# Mutating a minibinder against an Anaerostipes HPr domain-containing protein

The site on this HPr domain-containing protein from Anaerostipes posed a mixed chemical problem. Nonpolar side chains, which favor burial, lay alongside a histidine and a positively charged arginine, which are costly to bury without polar partners. A 72-residue minibinder had to accommodate both kinds of surface. All structures and binding outcomes described here were computed, not measured.

Target sequence: MKSHSFIIKSPQGLHARPCTTLAAAAKKFDSTVTMTFNGNCFDVCNPISLMTACVGCNDEIILSVSGNDEDKAMEEFIRIMNEELAE

Starting binder sequence: SSEGLSEAELIREVIRAIVKKFVREGKPEKAKERIERMFDPEILEKYKDLIEEVYEKGLPKELAEVEAEKNS

Here is the predicted structure of the unmutated complex.
Amino acid sequence: MKSHSFIIKSPQGLHARPCTTLAAAAKKFDSTVTMTFNGNCFDVCNPISLMTACVGCNDEIILSVSGNDEDKAMEEFIRIMNEELAE
Amino acid sequence: SSEGLSEAELIREVIRAIVKKFVREGKPEKAKERIERMFDPEILEKYKDLIEEVYEKGLPKELAEVEAEKNS
């Protein structure tokens, strides 16, 4: 299992486009991907679930990845978070 | 393709969650701003009436629930 904390810097927060991007990426890997926010867990493969969390700017989330390709999966999620949600 | 859920059903659920969050934070006016930032402009225009309906019905419901919790 690998876990990584992210602070959402985008003024839009975790809005529909990055949620869809994360879900699509999660479906490509043979790993279970979970987001933790405010003590609640969300299935990253389900973009509806991610959007209902209502993660906003300056909120902290944790992505957890567990599976056969968890290293490559986490690298991809770090890239997506840096490209979609850093600004 | 094999997608069974309608785009309208997705939007309805997300708007309900946003309204609930901001009403419970004491900032109900921010809910509409967040909805406008959640979706692309094309989606906002296409579902303008649905978004308004769900927001207008959800806001008083969530306000009433917050009031009830203060009295319990």

In the starting model, the binder's first helix laid Leu10, Val14, Ala17, Ile18 and Lys21 against target Ile48, Met51, Thr52 and Cys54. Binder Met38, in the second helix, and the loop residues Phe39 and Asp40 met the target's His15, Ala16 and Arg17. Each step mutated the incumbent, meaning the best design so far, and was judged against it. Mutation names always refer to the binder.

## Step 1: p.Asp40Val

With p.Asp40Val, computed binding went down. The loop aspartate had formed a salt bridge with target Arg17, which the small, nonpolar valine cannot do. The variant could not be placed on the target with confidence, so the lost charge pair was an inferred cause. The starting design remained the incumbent.

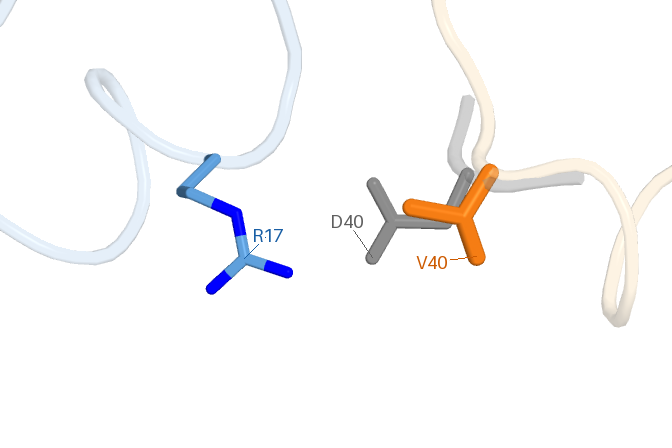
The p.Asp40Val variant laid onto the earlier pose near target Arg17, with the old side chain gray, the new one orange and target residues blue. Each close-up shows one of several predicted models, with close polar atoms joined by dashes; the description keeps to bonds found in a majority of the models.

## Step 2: p.Leu10Tyr

Predicted binding was essentially unchanged by p.Leu10Tyr. Leu10, in the first helix, had rested against target Ile48 and Met51, a natural match for an aliphatic side chain. Tyrosine offered a larger ring and a hydroxyl, but no reliable pose showed where they went. The mutation was not kept.

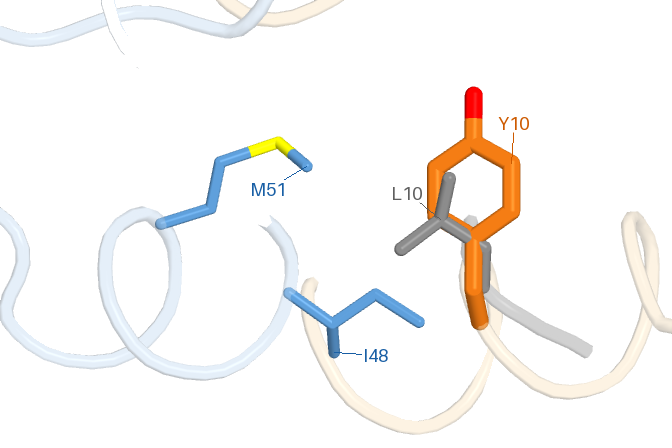
The p.Leu10Tyr mutation with target Ile48 and Met51.

## Step 3: p.Arg37Tyr

The p.Arg37Tyr mutation left computed binding about where it was. From the second helix, Arg37 had only grazed target Pro11, Gln12 and His15. The tyrosine variant's placement was uncertain, but the result suggested that the positive charge had contributed little. The incumbent stayed.

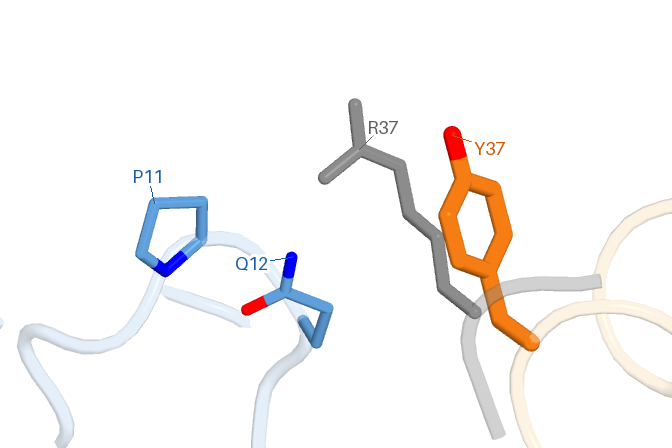
Close-up of p.Arg37Tyr beside target Pro11 and Gln12.

## Step 4: p.Ala17Gly/p.Phe39Leu

The double mutant p.Ala17Gly/p.Phe39Leu was expected to be a weaker binder. Binder Ala17 had sat against target Thr52, and Phe39 against target Ala16. Both replacements removed nonpolar surface, and glycine also tends to destabilize a helix. Either could have been responsible, and no dependable pose was available to inspect. The pair was dropped.

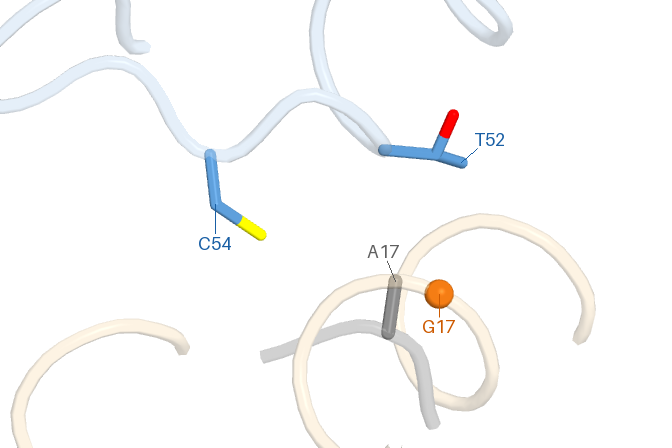
The p.Ala17Gly mutation with target Thr52 and Cys54.

## Step 5: p.Lys21Trp/p.Arg37Phe

Predicted binding was reduced by p.Lys21Trp/p.Arg37Phe. Lys21 had lain against target Cys54, while Arg37 had only skimmed the target's Pro11, Gln12 and His15. The variant's position on the target was unresolved. Since an aromatic residue at 37 had been tolerated in step 3, suspicion fell on the rigid tryptophan replacing a flexible lysine, though it was not tested alone. Neither mutation was retained.

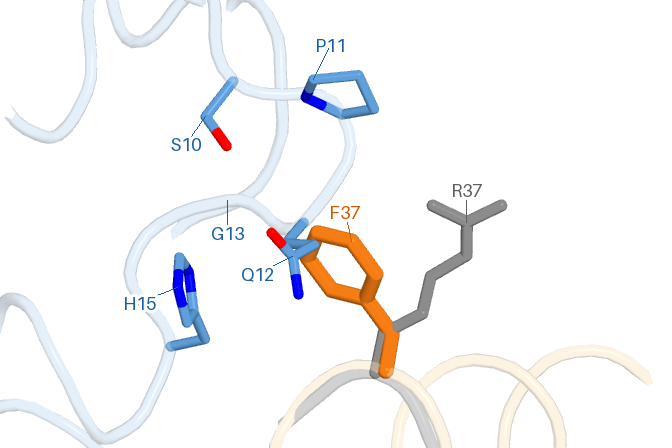
The p.Arg37Phe mutation, laid onto the earlier pose, near target Pro11, Gln12 and His15.

## Step 6: p.Asp40Asn

The p.Asp40Asn mutation was predicted to weaken binding. Asparagine keeps roughly the size and shape of aspartate and can still form hydrogen bonds, but it lacks the charge for a salt bridge with target Arg17. Although no trustworthy pose emerged, this result and the valine result together implied that the negative charge mattered. Asp40 was kept.

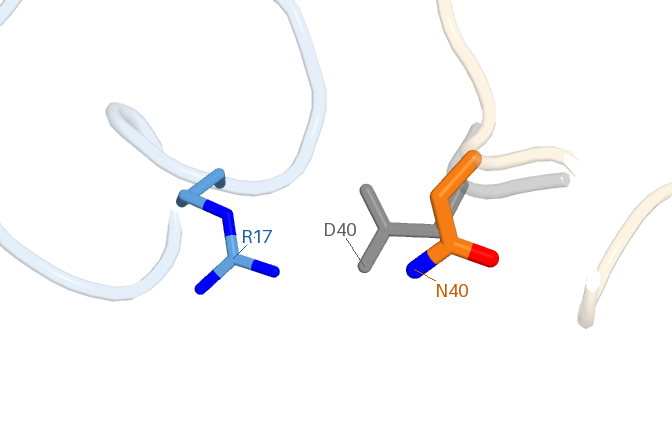
The p.Asp40Asn variant laid onto the earlier pose, with target Arg17.

## Step 7: p.Arg34His/p.Met38Gln

Computed binding hardly moved with p.Arg34His/p.Met38Gln. Binder Arg34 had brushed target Gln12, Cys54 and Val55. Met38 had nestled against target His15 and Met51, and its backbone had hydrogen-bonded to that of target Ala16. Glutamine is similar in length and could in principle keep a backbone bond, but the variant was not placed reliably enough to tell. The incumbent was left as it was.

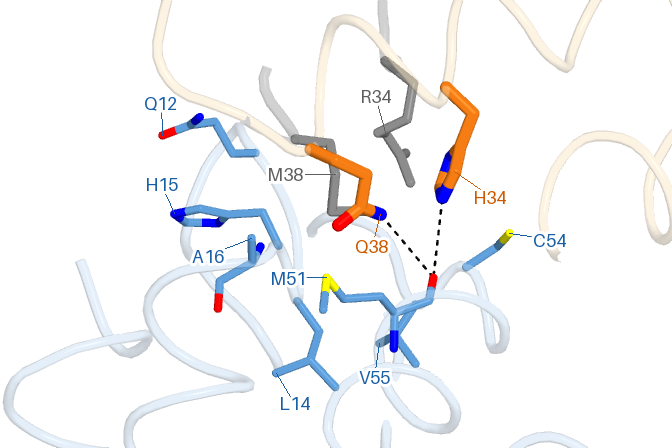
Close-up of p.Arg34His/p.Met38Gln with target residues including Gln12, His15, Ala16, Met51 and Cys54.

## Step 8: p.Ile18Trp/p.Asp40Tyr

For p.Ile18Trp/p.Asp40Tyr, computed binding went down. Binder Ile18 had been in contact with target Cys54, and Asp40 had paired with target Arg17. The new contacts could not be established. Losing the acid, as in steps 1 and 6, could account for the result, so little was learned about tryptophan at 18. Both mutations were discarded.

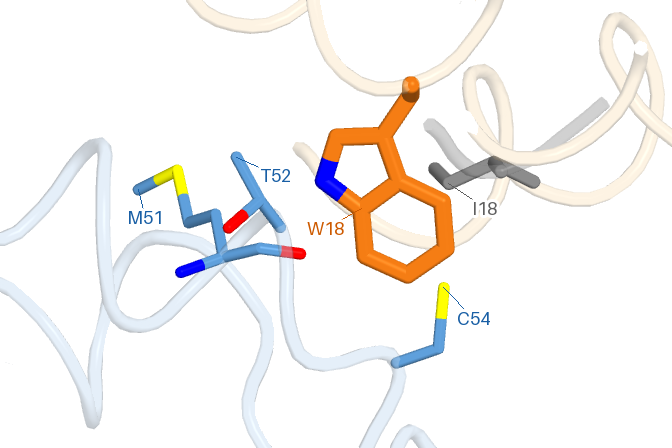
The p.Ile18Trp mutation with target Met51, Thr52 and Cys54.

## Step 9: p.Val66Ala

Predicted binding was about the same after p.Val66Ala. Val66 lay in the binder's third helix and had no consistent contact with the target. The variant's pose was uncertain, but a neutral result fitted the trimming of a side chain outside the interface. Valine stayed.

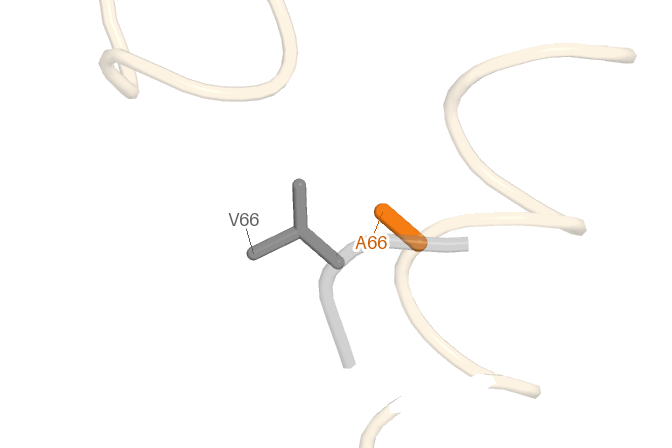
Close-up of p.Val66Ala, with no target residue near enough to be drawn.

## Step 10: p.Arg37Glu

The p.Arg37Glu variant was expected to bind about as well as the incumbent. Where arginine had lightly touched target Pro11, Gln12 and His15, glutamate lightly touched Gln12 and His15. With both a charge reversal and the earlier tyrosine tolerated, position 37 appeared to lie at the rim, where its chemistry counted for little. The mutation was not adopted.

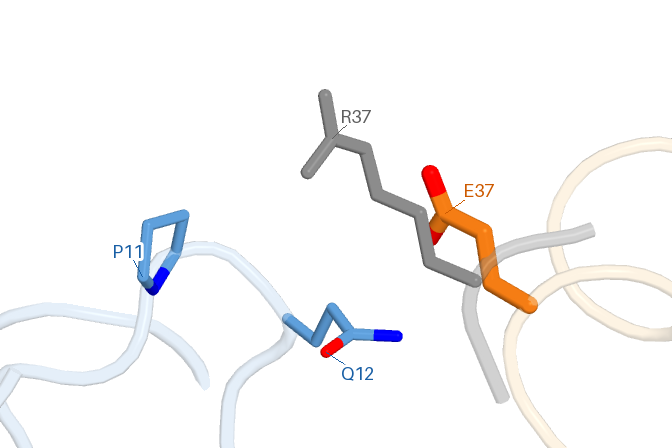
The p.Arg37Glu mutation beside target Pro11 and Gln12.

## Step 11: p.Val14Met/p.Ala17Thr

Together, p.Val14Met/p.Ala17Thr were predicted to weaken binding. Binder Val14 had pressed against target Met51, and Ala17 against target Thr52. Both mutations added bulk to the same face of the first helix, and threonine also favors helices less than alanine does. Crowding was plausible, but there was no secure pose and the two effects could not be separated. The incumbent stood.

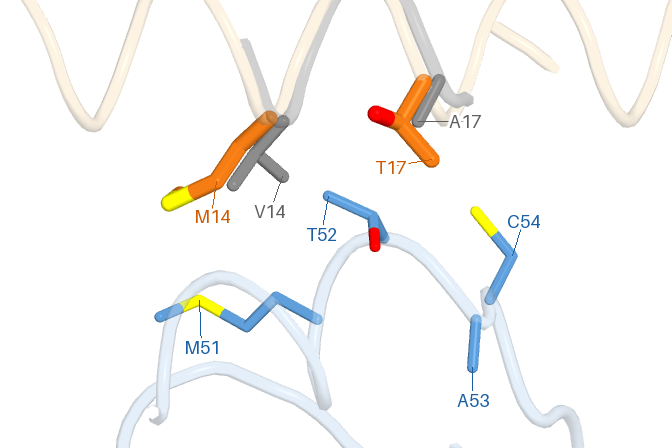
The p.Val14Met/p.Ala17Thr variant laid onto the earlier pose, with target Met51, Thr52, Ala53 and Cys54.

## Step 12: p.Val14Trp/p.Phe39Met

Predicted binding was reduced with p.Val14Trp/p.Phe39Met. A large indole replaced the valine facing target Met51, and a flexible chain replaced the ring lying on target Ala16. The variant found no convincing placement. Both positions had already featured in pairs with lower computed binding, so either mutation could have contributed. Neither was carried forward.

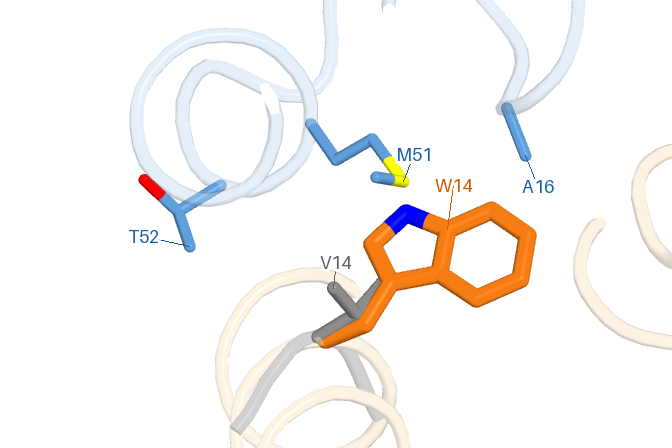
The p.Val14Trp mutation, laid onto the earlier pose, with target Ala16, Met51 and Thr52.

## Step 13: p.Leu5Ser/p.Val14Tyr

The p.Leu5Ser/p.Val14Tyr variant was expected to be a weaker binder. Leu5, in a binder loop, had made no lasting contact with the target, whereas Val14 had met target Met51. The new pose was unreliable, and an effect of serine on the binder's fold could not be excluded. Still, every variant that enlarged residue 14 had lost ground, suggesting limited room there. The starting design remained the incumbent.

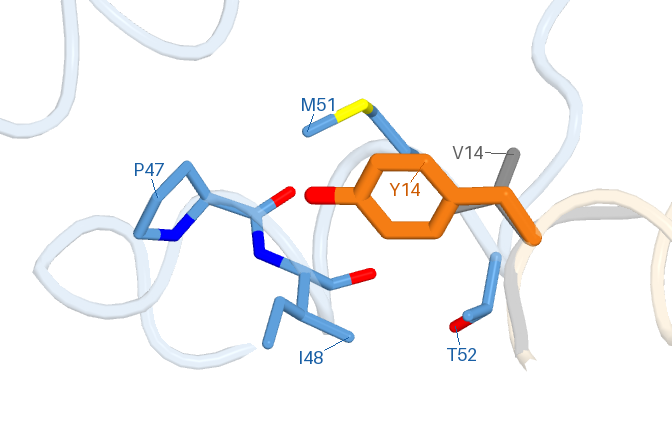
The p.Val14Tyr mutation, laid onto the earlier pose, with target Pro47, Ile48, Met51 and Thr52.

## Step 14: p.Val14Ala/p.Arg34Ala

With p.Val14Ala/p.Arg34Ala, computed binding went up by a large margin. Ala14 only grazed target Ile48 and Met51, where valine had sat firmly on Met51. Ala34 had no persistent target contact, giving up the arginine's glancing ones with Gln12, Cys54 and Val55.

Contacts also shifted elsewhere along the first helix. Binder Glu13 now lay against target Ile48, and Lys21 both rested on target Thr52 and hydrogen-bonded to its backbone. Binder Ala17 lost its packing with Thr52, as did Ile18 with Cys54. One reading was that removing bulk let the helix settle differently, which fitted the results with larger residues at 14. Neither alanine was tested alone, however, so the credit belonged to the pair. This design became the incumbent.

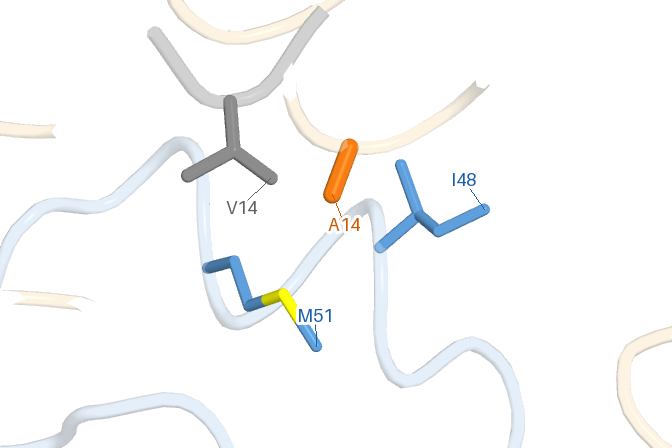
The p.Val14Ala mutation with target Ile48 and Met51.

## Step 15: p.Ile18Leu

Predicted binding was improved by p.Ile18Leu. In the new incumbent, Ile18 had made only faint contact with target Thr52. Leucine made light contact with target Met51, Thr52 and Cys54. It has the same volume as isoleucine but branches farther from the backbone and suits helices better, so reach or helix stability may have helped. The contacts were too light to settle which. The mutation was carried into the incumbent.

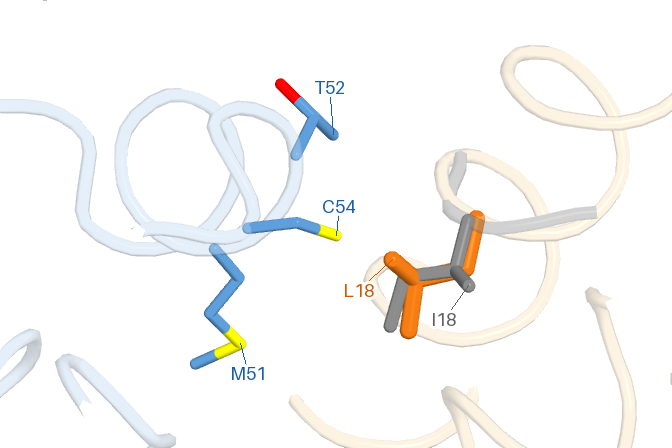
The p.Ile18Leu mutation with target Met51, Thr52 and Cys54.

## Step 16: p.Lys21Glu

The p.Lys21Glu mutation was predicted to weaken binding. Lys21 had hydrogen-bonded to the backbone of target Thr52 and lain along Thr52 and Cys54, while glutamate merely brushed Thr52. Thr52 sits near the end of a target helix, where backbone carbonyls favor a positive hydrogen-bond donor. The shorter, negative glutamate could not fill that role, which probably explained the loss. Lysine was retained.

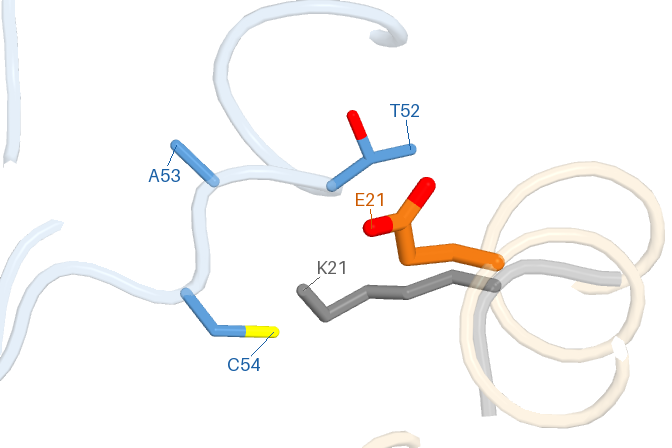
The p.Lys21Glu mutation with target Thr52, Ala53 and Cys54.

## The final design and what the target favored

The best design overall was the incumbent from step 15, p.Val14Ala/p.Ile18Leu/p.Arg34Ala. It was expected to be a much stronger binder than the starting design, and its interface was modelled with confidence.

Final binder sequence: SSEGLSEAELIREAIRALVKKFVREGKPEKAKEAIERMFDPEILEKYKDLIEEVYEKGLPKELAEVEAEKNS

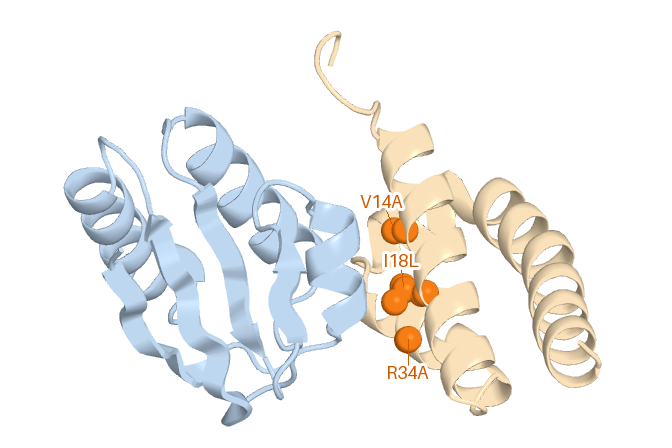
The whole final complex, with the target pale blue, the binder pale orange and side chains that differ from the start shown as orange spheres.

In the final model, binder Leu10 and Glu13 covered target Ile48, Lys21 engaged Thr52 and Cys54, and Phe22 also lay on Cys54. Binder Met38 met target His15, Ala16 and Met51 and kept its backbone hydrogen bond to Ala16. Phe39 rested on that same alanine, and Asp40 paired with target Arg17.

The predictions most clearly favored an acid at binder position 40 and a long, flexible, positive donor at 21. They also favored leucine over isoleucine at 18, and small residues at 14 and 34, with alanine supported only as a pair. Phenylalanine at 39 and alanine at 17 were the cautious choices, having been replaced only alongside other mutations. Positions 10 and 38 made real contacts in the model yet tolerated the substitutions tried, while 37 and 66 offered no gain. The changes to avoid, by these predictions, were neutralizing Asp40, reversing the charge at 21 and, less certainly, adding bulk at 14 opposite the target's Met51.